# Mutations along the interface of a GrpE minibinder

The target was the archaeal protein GrpE.

Target sequence: MIKKVVKKHDKVKELTEDLQRVQAEFENYRKRVDKEKQEFCNYAKEDIIKTLLPVVDNFRLGFKHKANDEEFRKGVELIYAEFISILNNEGLKPIDALGQKFDPYKHEALLAEKSDKEENIVLEELQTGYTLKDKVIRPSRVKVSKK

Starting binder sequence: SFYEEEKRRFFESLFPILFRFAKAAAKYNPDNPVLQKALAQFYEFIKSISPEAAERLVEEIEEELRQ

Co-folded model of the target and the binder:
Amino acid sequence: MIKKVVKKHDKVKELTEDLQRVQAEFENYRKRVDKEKQEFCNYAKEDIIKTLLPVVDNFRLGFKHKANDEEFRKGVELIYAEFISILNNEGLKPIDALGQKFDPYKHEALLAEKSDKEENIVLEELQTGYTLKDKVIRPSRVKVSKK
Amino acid sequence: SFYEEEKRRFFESLFPILFRFAKAAAKYNPDNPVLQKALAQFYEFIKSISPEAAERLVEEIEEELRQ
């Protein structure tokens, strides 16, 4: 009788420890799943923002068009600024290319032009590049110097 | 899928600002060819994600132009 009572008590302790271990494993699993969901959300936003970049390019060109009047410029530029602010809050940043040393991780050289300046300097930005949360999602397309 | 639904949610959170811009561009500078191209690209982008939102945008632009 005493052996059976002690053996039963040891089994309850063993099952309690097993339950605690399973609970800890579930908490770790839940934390891992939450992290993976965050990464998917970030990638989904990146995907949408990449698709929007050509549209952003054309808006910027449109604001420079001589046919724009002052009323249009004032009203539309404020709305555009709000739109860009939303993207900036998600981590979108333009790549600073003009006048910088060419960096193949951030820039794509489309043209090279002979210059009396230092070699491999960005002379002109042909298309603005962007990072999203420090990841290059589109490199700047640039003209660089050569000797 | 969760990924596709998250893309849709994020895109839909942009609708208010996108609609305001499209309506202003259509109303105040219809003859700017660069902006008309941008507006057309913008419409196609919306349509690729939500054809219903694209139809709603056209309706709102048409109503805006009647005023």

All structures and binding effects described here were predicted by computation, not measured in experiments.

## The end of helix 1 and the start of helix 2

Trial 1 made the mutation F21L in the binder's first helix, and the modelled interaction got much stronger. The phenylalanine had rested against target F59, V76 and I79. Leucine kept F59 and I79, gave up V76 and reached Y80 and F83. Binder A25 also met target F59, and binder V34 met target N58. The smaller, more flexible side chain probably fitted this hydrophobic surface better than a rigid ring did. This variant became the current lead.

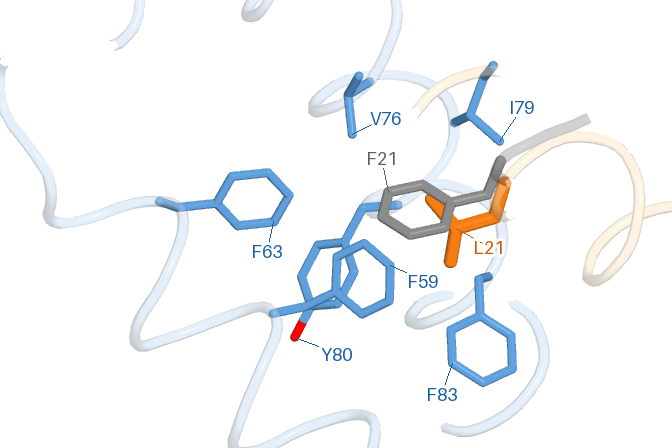
F21L, with the old side chain in gray, the new one in orange, and target F59, F63, V76, I79, Y80 and F83 in blue. Each close-up shows one of several predicted models, with close polar atoms joined by dashes; the text goes by what most predictions agree on, which may be fewer bonds.

In trial 2, N29G at the end of helix 1 was predicted to be neutral. The asparagine had hydrogen-bonded to target N68 and leaned on F72, which glycine only grazed. Binder Y28 and P33 gained contacts with target E71 and H65, respectively, while binder F11 and L35 lost theirs with target I48 and G62. Gains and losses may have offset each other, and N29 stayed.

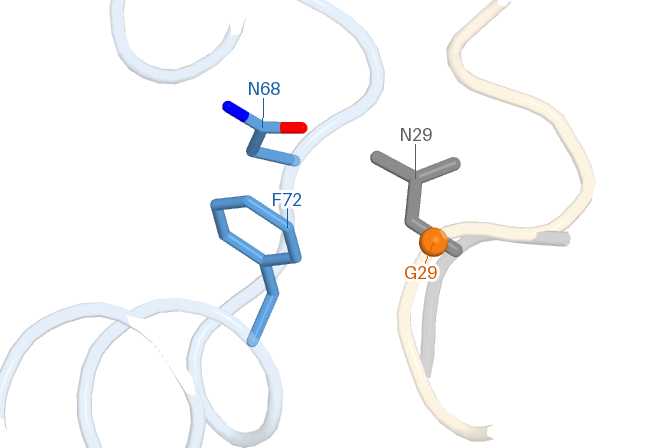
N29G beside target N68 and F72.

Trial 3 introduced V34Y near the start of helix 2, and the calculation favored it. Valine had touched target N58, L61 and G62. Tyrosine kept L61 and G62 but exchanged N58 for the target's loop residue H65, which binder P33 now contacted as well. A plausible reading is that the long, flat side chain spanned the end of the target helix and the adjoining loop. The current lead now carried both F21L and V34Y.

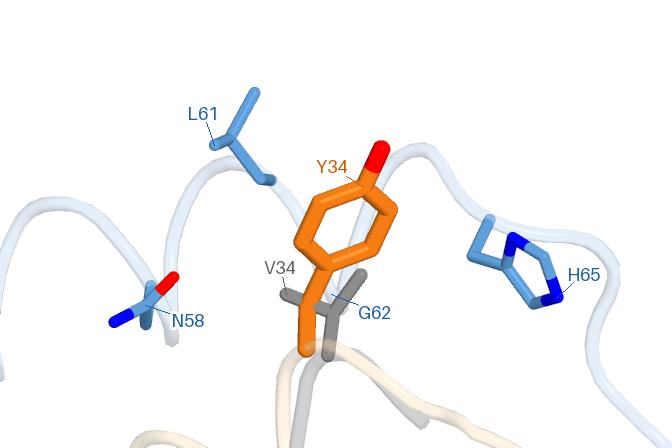
V34Y with target N58, L61, G62 and H65.

Trial 4 repeated N29G on this new background, and the modelled interaction hardly changed. Here the asparagine had no consistent target partner, and glycine again only brushed target F72. Binder A24 picked up target V76, and binder Y28 picked up target E71 and G75, without evident benefit. The side chain at position 29 seemed to matter little in either background, and the mutation was not kept.

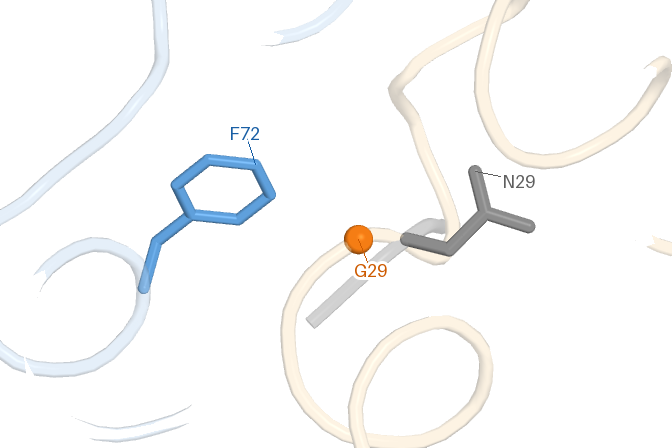
N29G next to target F72.

## The middle of the interface

Trial 5 tested L14A, midway along helix 1, which was expected to hurt binding. Leucine had made only light contact with target I48, L52 and I86, whereas alanine sat against I86. Binder K7 lost its contact with target A44, and binder F10 lost target K45 and I49, although binder Y3, R20 and A38 gained packing against target D47, I79 and N58, respectively. Leucine may have filled space that held its neighbors in place, a role its own faint contacts would not reveal. The current lead retained L14.

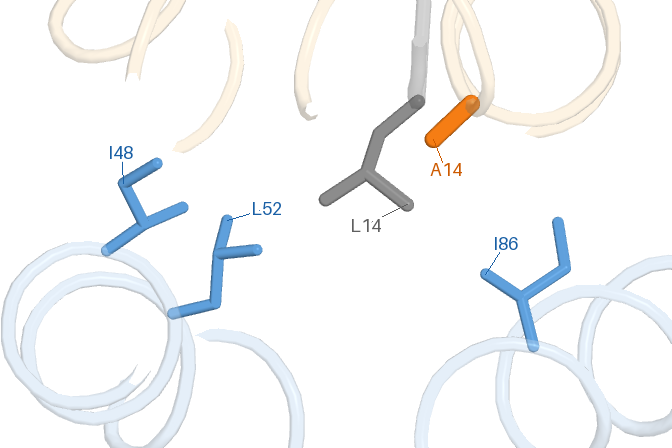
L14A among target I48, L52 and I86.

The calculation neither favored nor disfavored F45N, the helix 2 mutation in trial 6. The ring had covered target I48, T51 and L52, and asparagine replaced that packing with a hydrogen bond to the backbone of T51. Binder Q41 also lost its hydrogen bond to target N58. Either the new polar contact compensated, or the ring had contributed less than its size suggested. F45 remained.

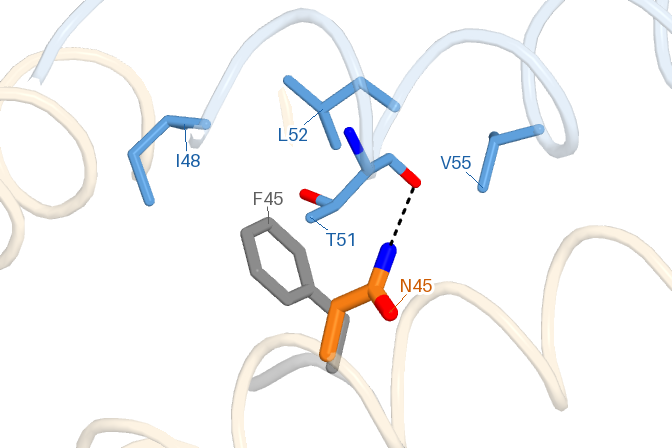
F45N with target I48, T51, L52 and V55.

Trial 7 made F42V, one turn earlier in helix 2, and its predicted effect was neutral. Phenylalanine had reached target V55 and F59, but the shorter valine reached only V55. Because binder L21, A25, L35 and A38 also lay against target F59 in the current lead, that contact may have been dispensable. The mutation was not carried forward.

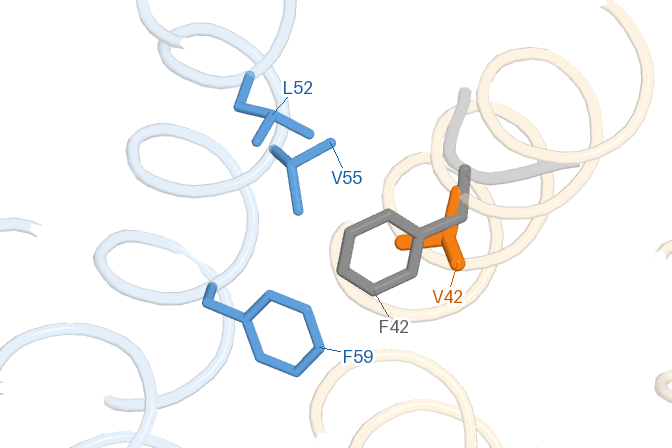
F42V facing target L52, V55 and F59.

## The first turns of helix 1

Trial 8 placed E6F near the binder's N-terminus, and it was predicted to be strongly deleterious. The glutamate had lain against target C41. The variant could not be positioned reliably on the target, so there were no trustworthy new contacts to explain the result. A bulky ring might have crowded the target helix, or the lost charge might have mattered near target K45, but both ideas were conjecture. The current lead kept E6.

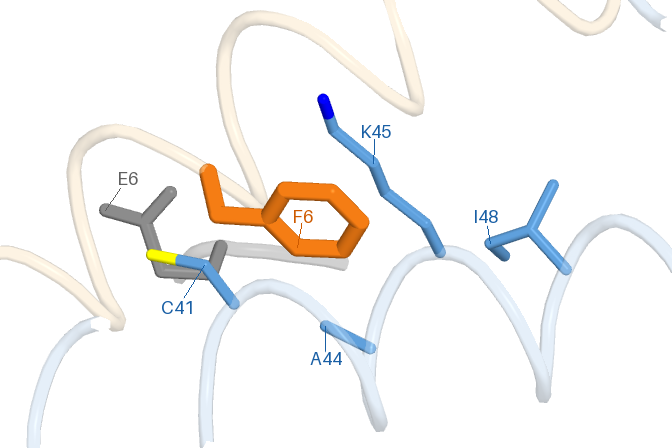
E6F, with the variant overlaid on the earlier design's pose, near target C41, A44, K45 and I48.

## Helix 2 and the facing stretch of helix 1

With K37R in binder helix 2, trial 9 left the modelled interaction about as strong as before. Lysine and arginine, both long and positively charged, each just skimmed target N58. Elsewhere, binder A24 met target V76, binder L35 met target F72, and binder Q41 formed a hydrogen bond to the backbone of target V55. These additions brought no clear advantage, and the lysine stayed.

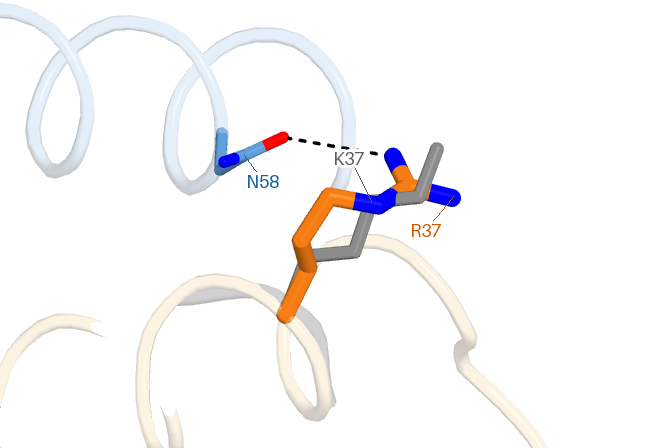
Binder mutation K37R beside target N58.

Trial 10 returned to binder position 45 with F45L, which was expected neither to help nor to hurt. Leucine held on to target T51 but lost the ring's contacts with I48 and L52, while binder A24 gained target V76. Together with the asparagine variant, this suggested that the site did not require a large hydrophobic side chain. The current lead was unchanged.

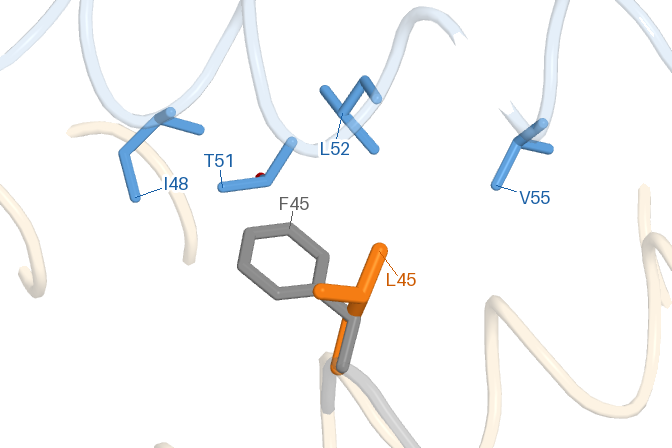
F45L alongside target I48, T51, L52 and V55.

In trial 11, the calculation was indifferent to L18M in helix 1. Leucine had sat against target F83, whereas methionine made only glancing contact with L52 and F83. Binder F42 gained a contact with target F83, perhaps making up for the looser fit of the unbranched side chain. L18 was retained.

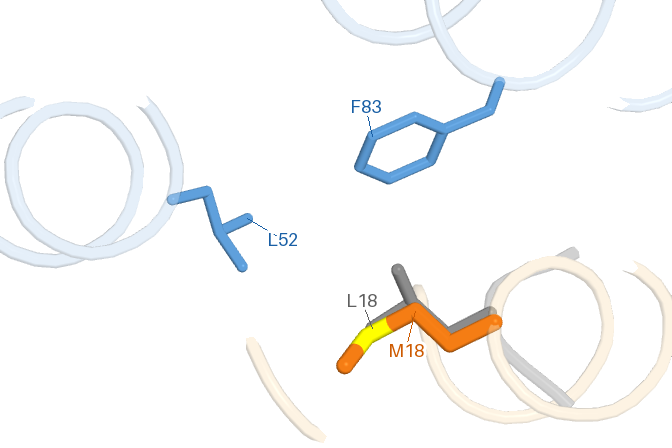
L18M with target L52 and F83.

## The two ends of the interface and nearby sites

Trial 12 made F2K at the tip of helix 1 and was predicted to be neutral. The ring had contacted target K37, F40 and C41, of which lysine kept only F40. Binder Y3 and E6 both gained contact with target F40, and Y3 added a hydrogen bond to the backbone of target Y43. These neighbors appeared able to cover for the missing ring. The mutation was not adopted.

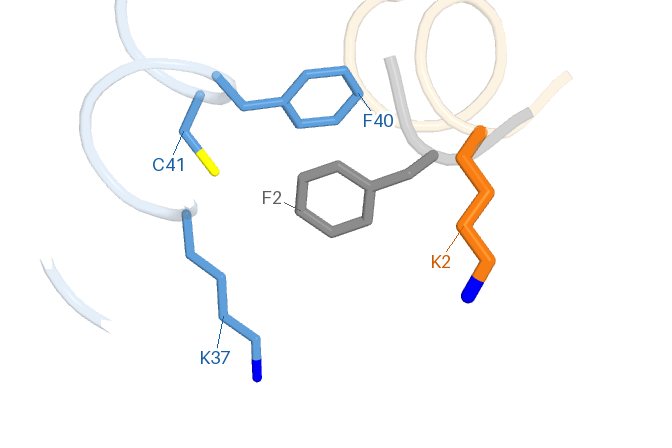
F2K near target K37, F40 and C41.

Trial 13 removed a hydroxyl group from helix 2 through Y34F, and the modelled interaction held steady. Phenylalanine touched target L61, G62 and H65, just as tyrosine had. This comparison implied that the benefit of tyrosine came from its ring, with little owed to the hydroxyl. Y34 stayed in the current lead.

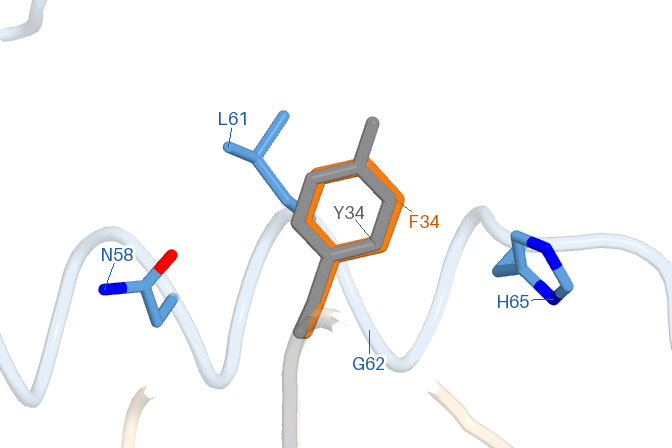
Y34F against target N58, L61, G62 and H65.

F10Y added a hydroxyl group in helix 1 in trial 14, with no expected effect on binding. Phenylalanine had nestled among target K45, I48, I49 and E90. Tyrosine preserved all but I49, and binder L35 gained target F72. A site bordered by charged residues could plausibly accept a polar tip on the ring without rewarding it. F10 was kept.

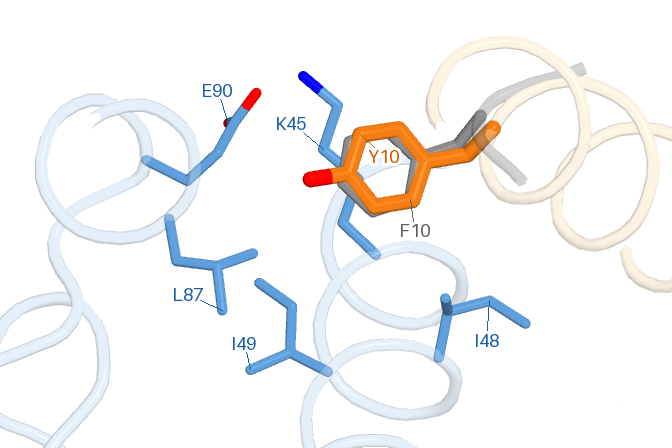
F10Y among target K45, I48, I49, L87 and E90.

Trial 15 tried K37H in binder helix 2, and the calculation showed no preference. Histidine, like lysine, only grazed target N58, while binder L35 traded target G62 for F72. Lysine, arginine and histidine thus fared alike, as would suit a position on the rim of the interface. The current lead stood.

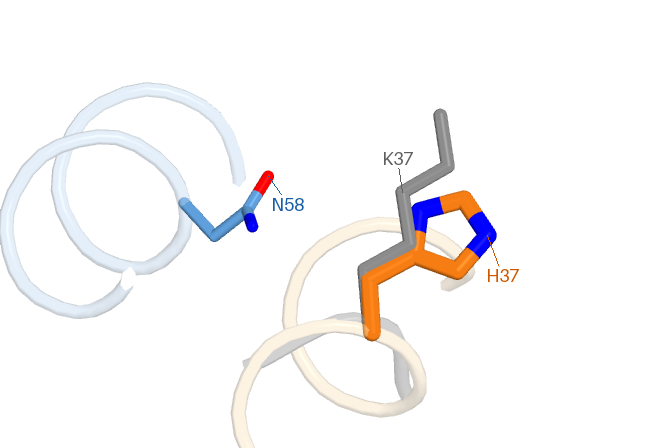
Binder mutation K37H next to target N58.

In trial 16, Y34I near the start of helix 2 made the modelled interaction weaker. Isoleucine kept target L61 and G62 but touched N58 in place of H65, the pattern valine had shown just before trial 3. Binder P33 also lost target H65, and binder Q41 lost target P54. Hydrophobicity alone seemed insufficient: both aromatic residues did better than the shorter, beta-branched ones, probably because a ring could lie against the loop histidine. The tyrosine was retained.

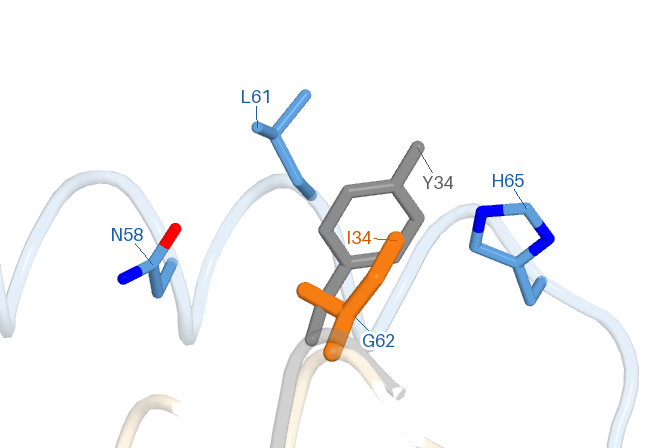
Y34I with target N58, L61, G62 and H65.

Trial 17 put a negative charge at the tip of helix 1 with F2E, and the prediction was neutral. Glutamate kept the contact with target F40 and lost those with target K37 and C41. As with F2K, binder Y3 and E6 met target F40, and Y3 hydrogen-bonded to the backbone of target Y43. That opposite charges behaved alike suggested a largely exposed position with little electrostatic preference. F2 stayed.

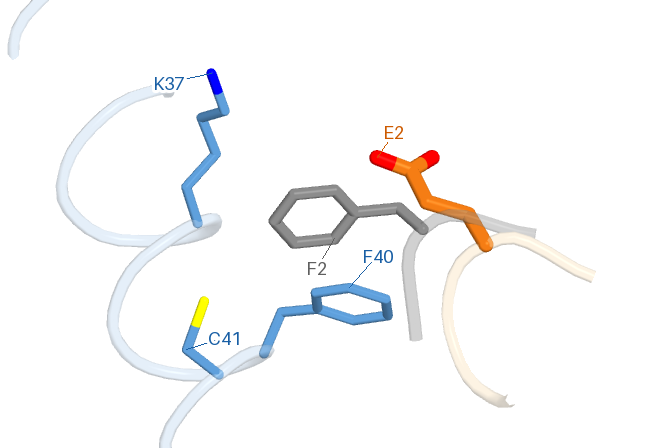
F2E beside target K37, F40 and C41.

## The interface as a whole

The best design was the one from trial 3, carrying F21L and V34Y. Its modelled interaction was much stronger than that of the starting binder, and its interface was predicted with confidence.

Final binder sequence: SFYEEEKRRFFESLFPILFRLAKAAAKYNPDNPYLQKALAQFYEFIKSISPEAAERLVEEIEEELRQ

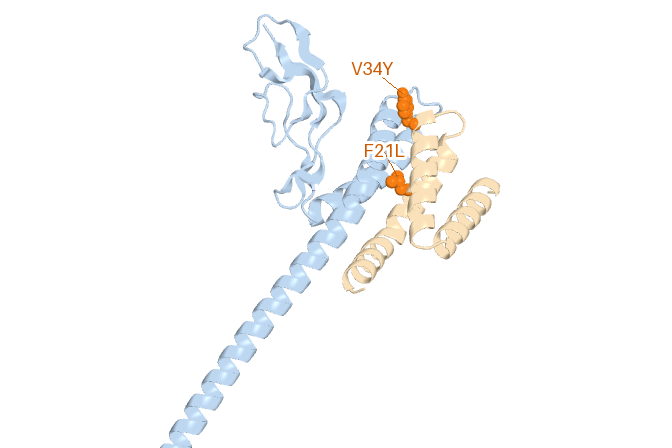
The whole final complex, with the target in pale blue, the binder in pale orange, and the mutated side chains L21 and Y34 as orange spheres.

The predictions favored a binder that laid two helices along GrpE's hydrophobic helical surface, with side chains matched to each site in shape. At binder position 21, they much preferred leucine to phenylalanine against target F59, I79, Y80 and F83. At position 34, they preferred an aromatic ring, either tyrosine or phenylalanine, reaching across target L61 and G62 to H65.

The modelled interface also included binder I17 against target E82, F83 and I86, a hydrogen bond from binder Y3 to target D47, and salt bridges from binder K7 to target D47 and from binder R20 to target E82. No trial mutated those positions. Binder positions 10, 18 and 42 accepted the aromatic or hydrophobic replacements tried, and positions 2, 29, 37 and 45 tolerated broader changes, all without predicted gain.

The changes to avoid, according to the calculation, were shrinking L14 to alanine, using valine or isoleucine at position 34 and, above all, placing phenylalanine at position 6 or 21. The favored combination was glutamate at 6, leucine at 14 and 21, and an aromatic side chain at 34.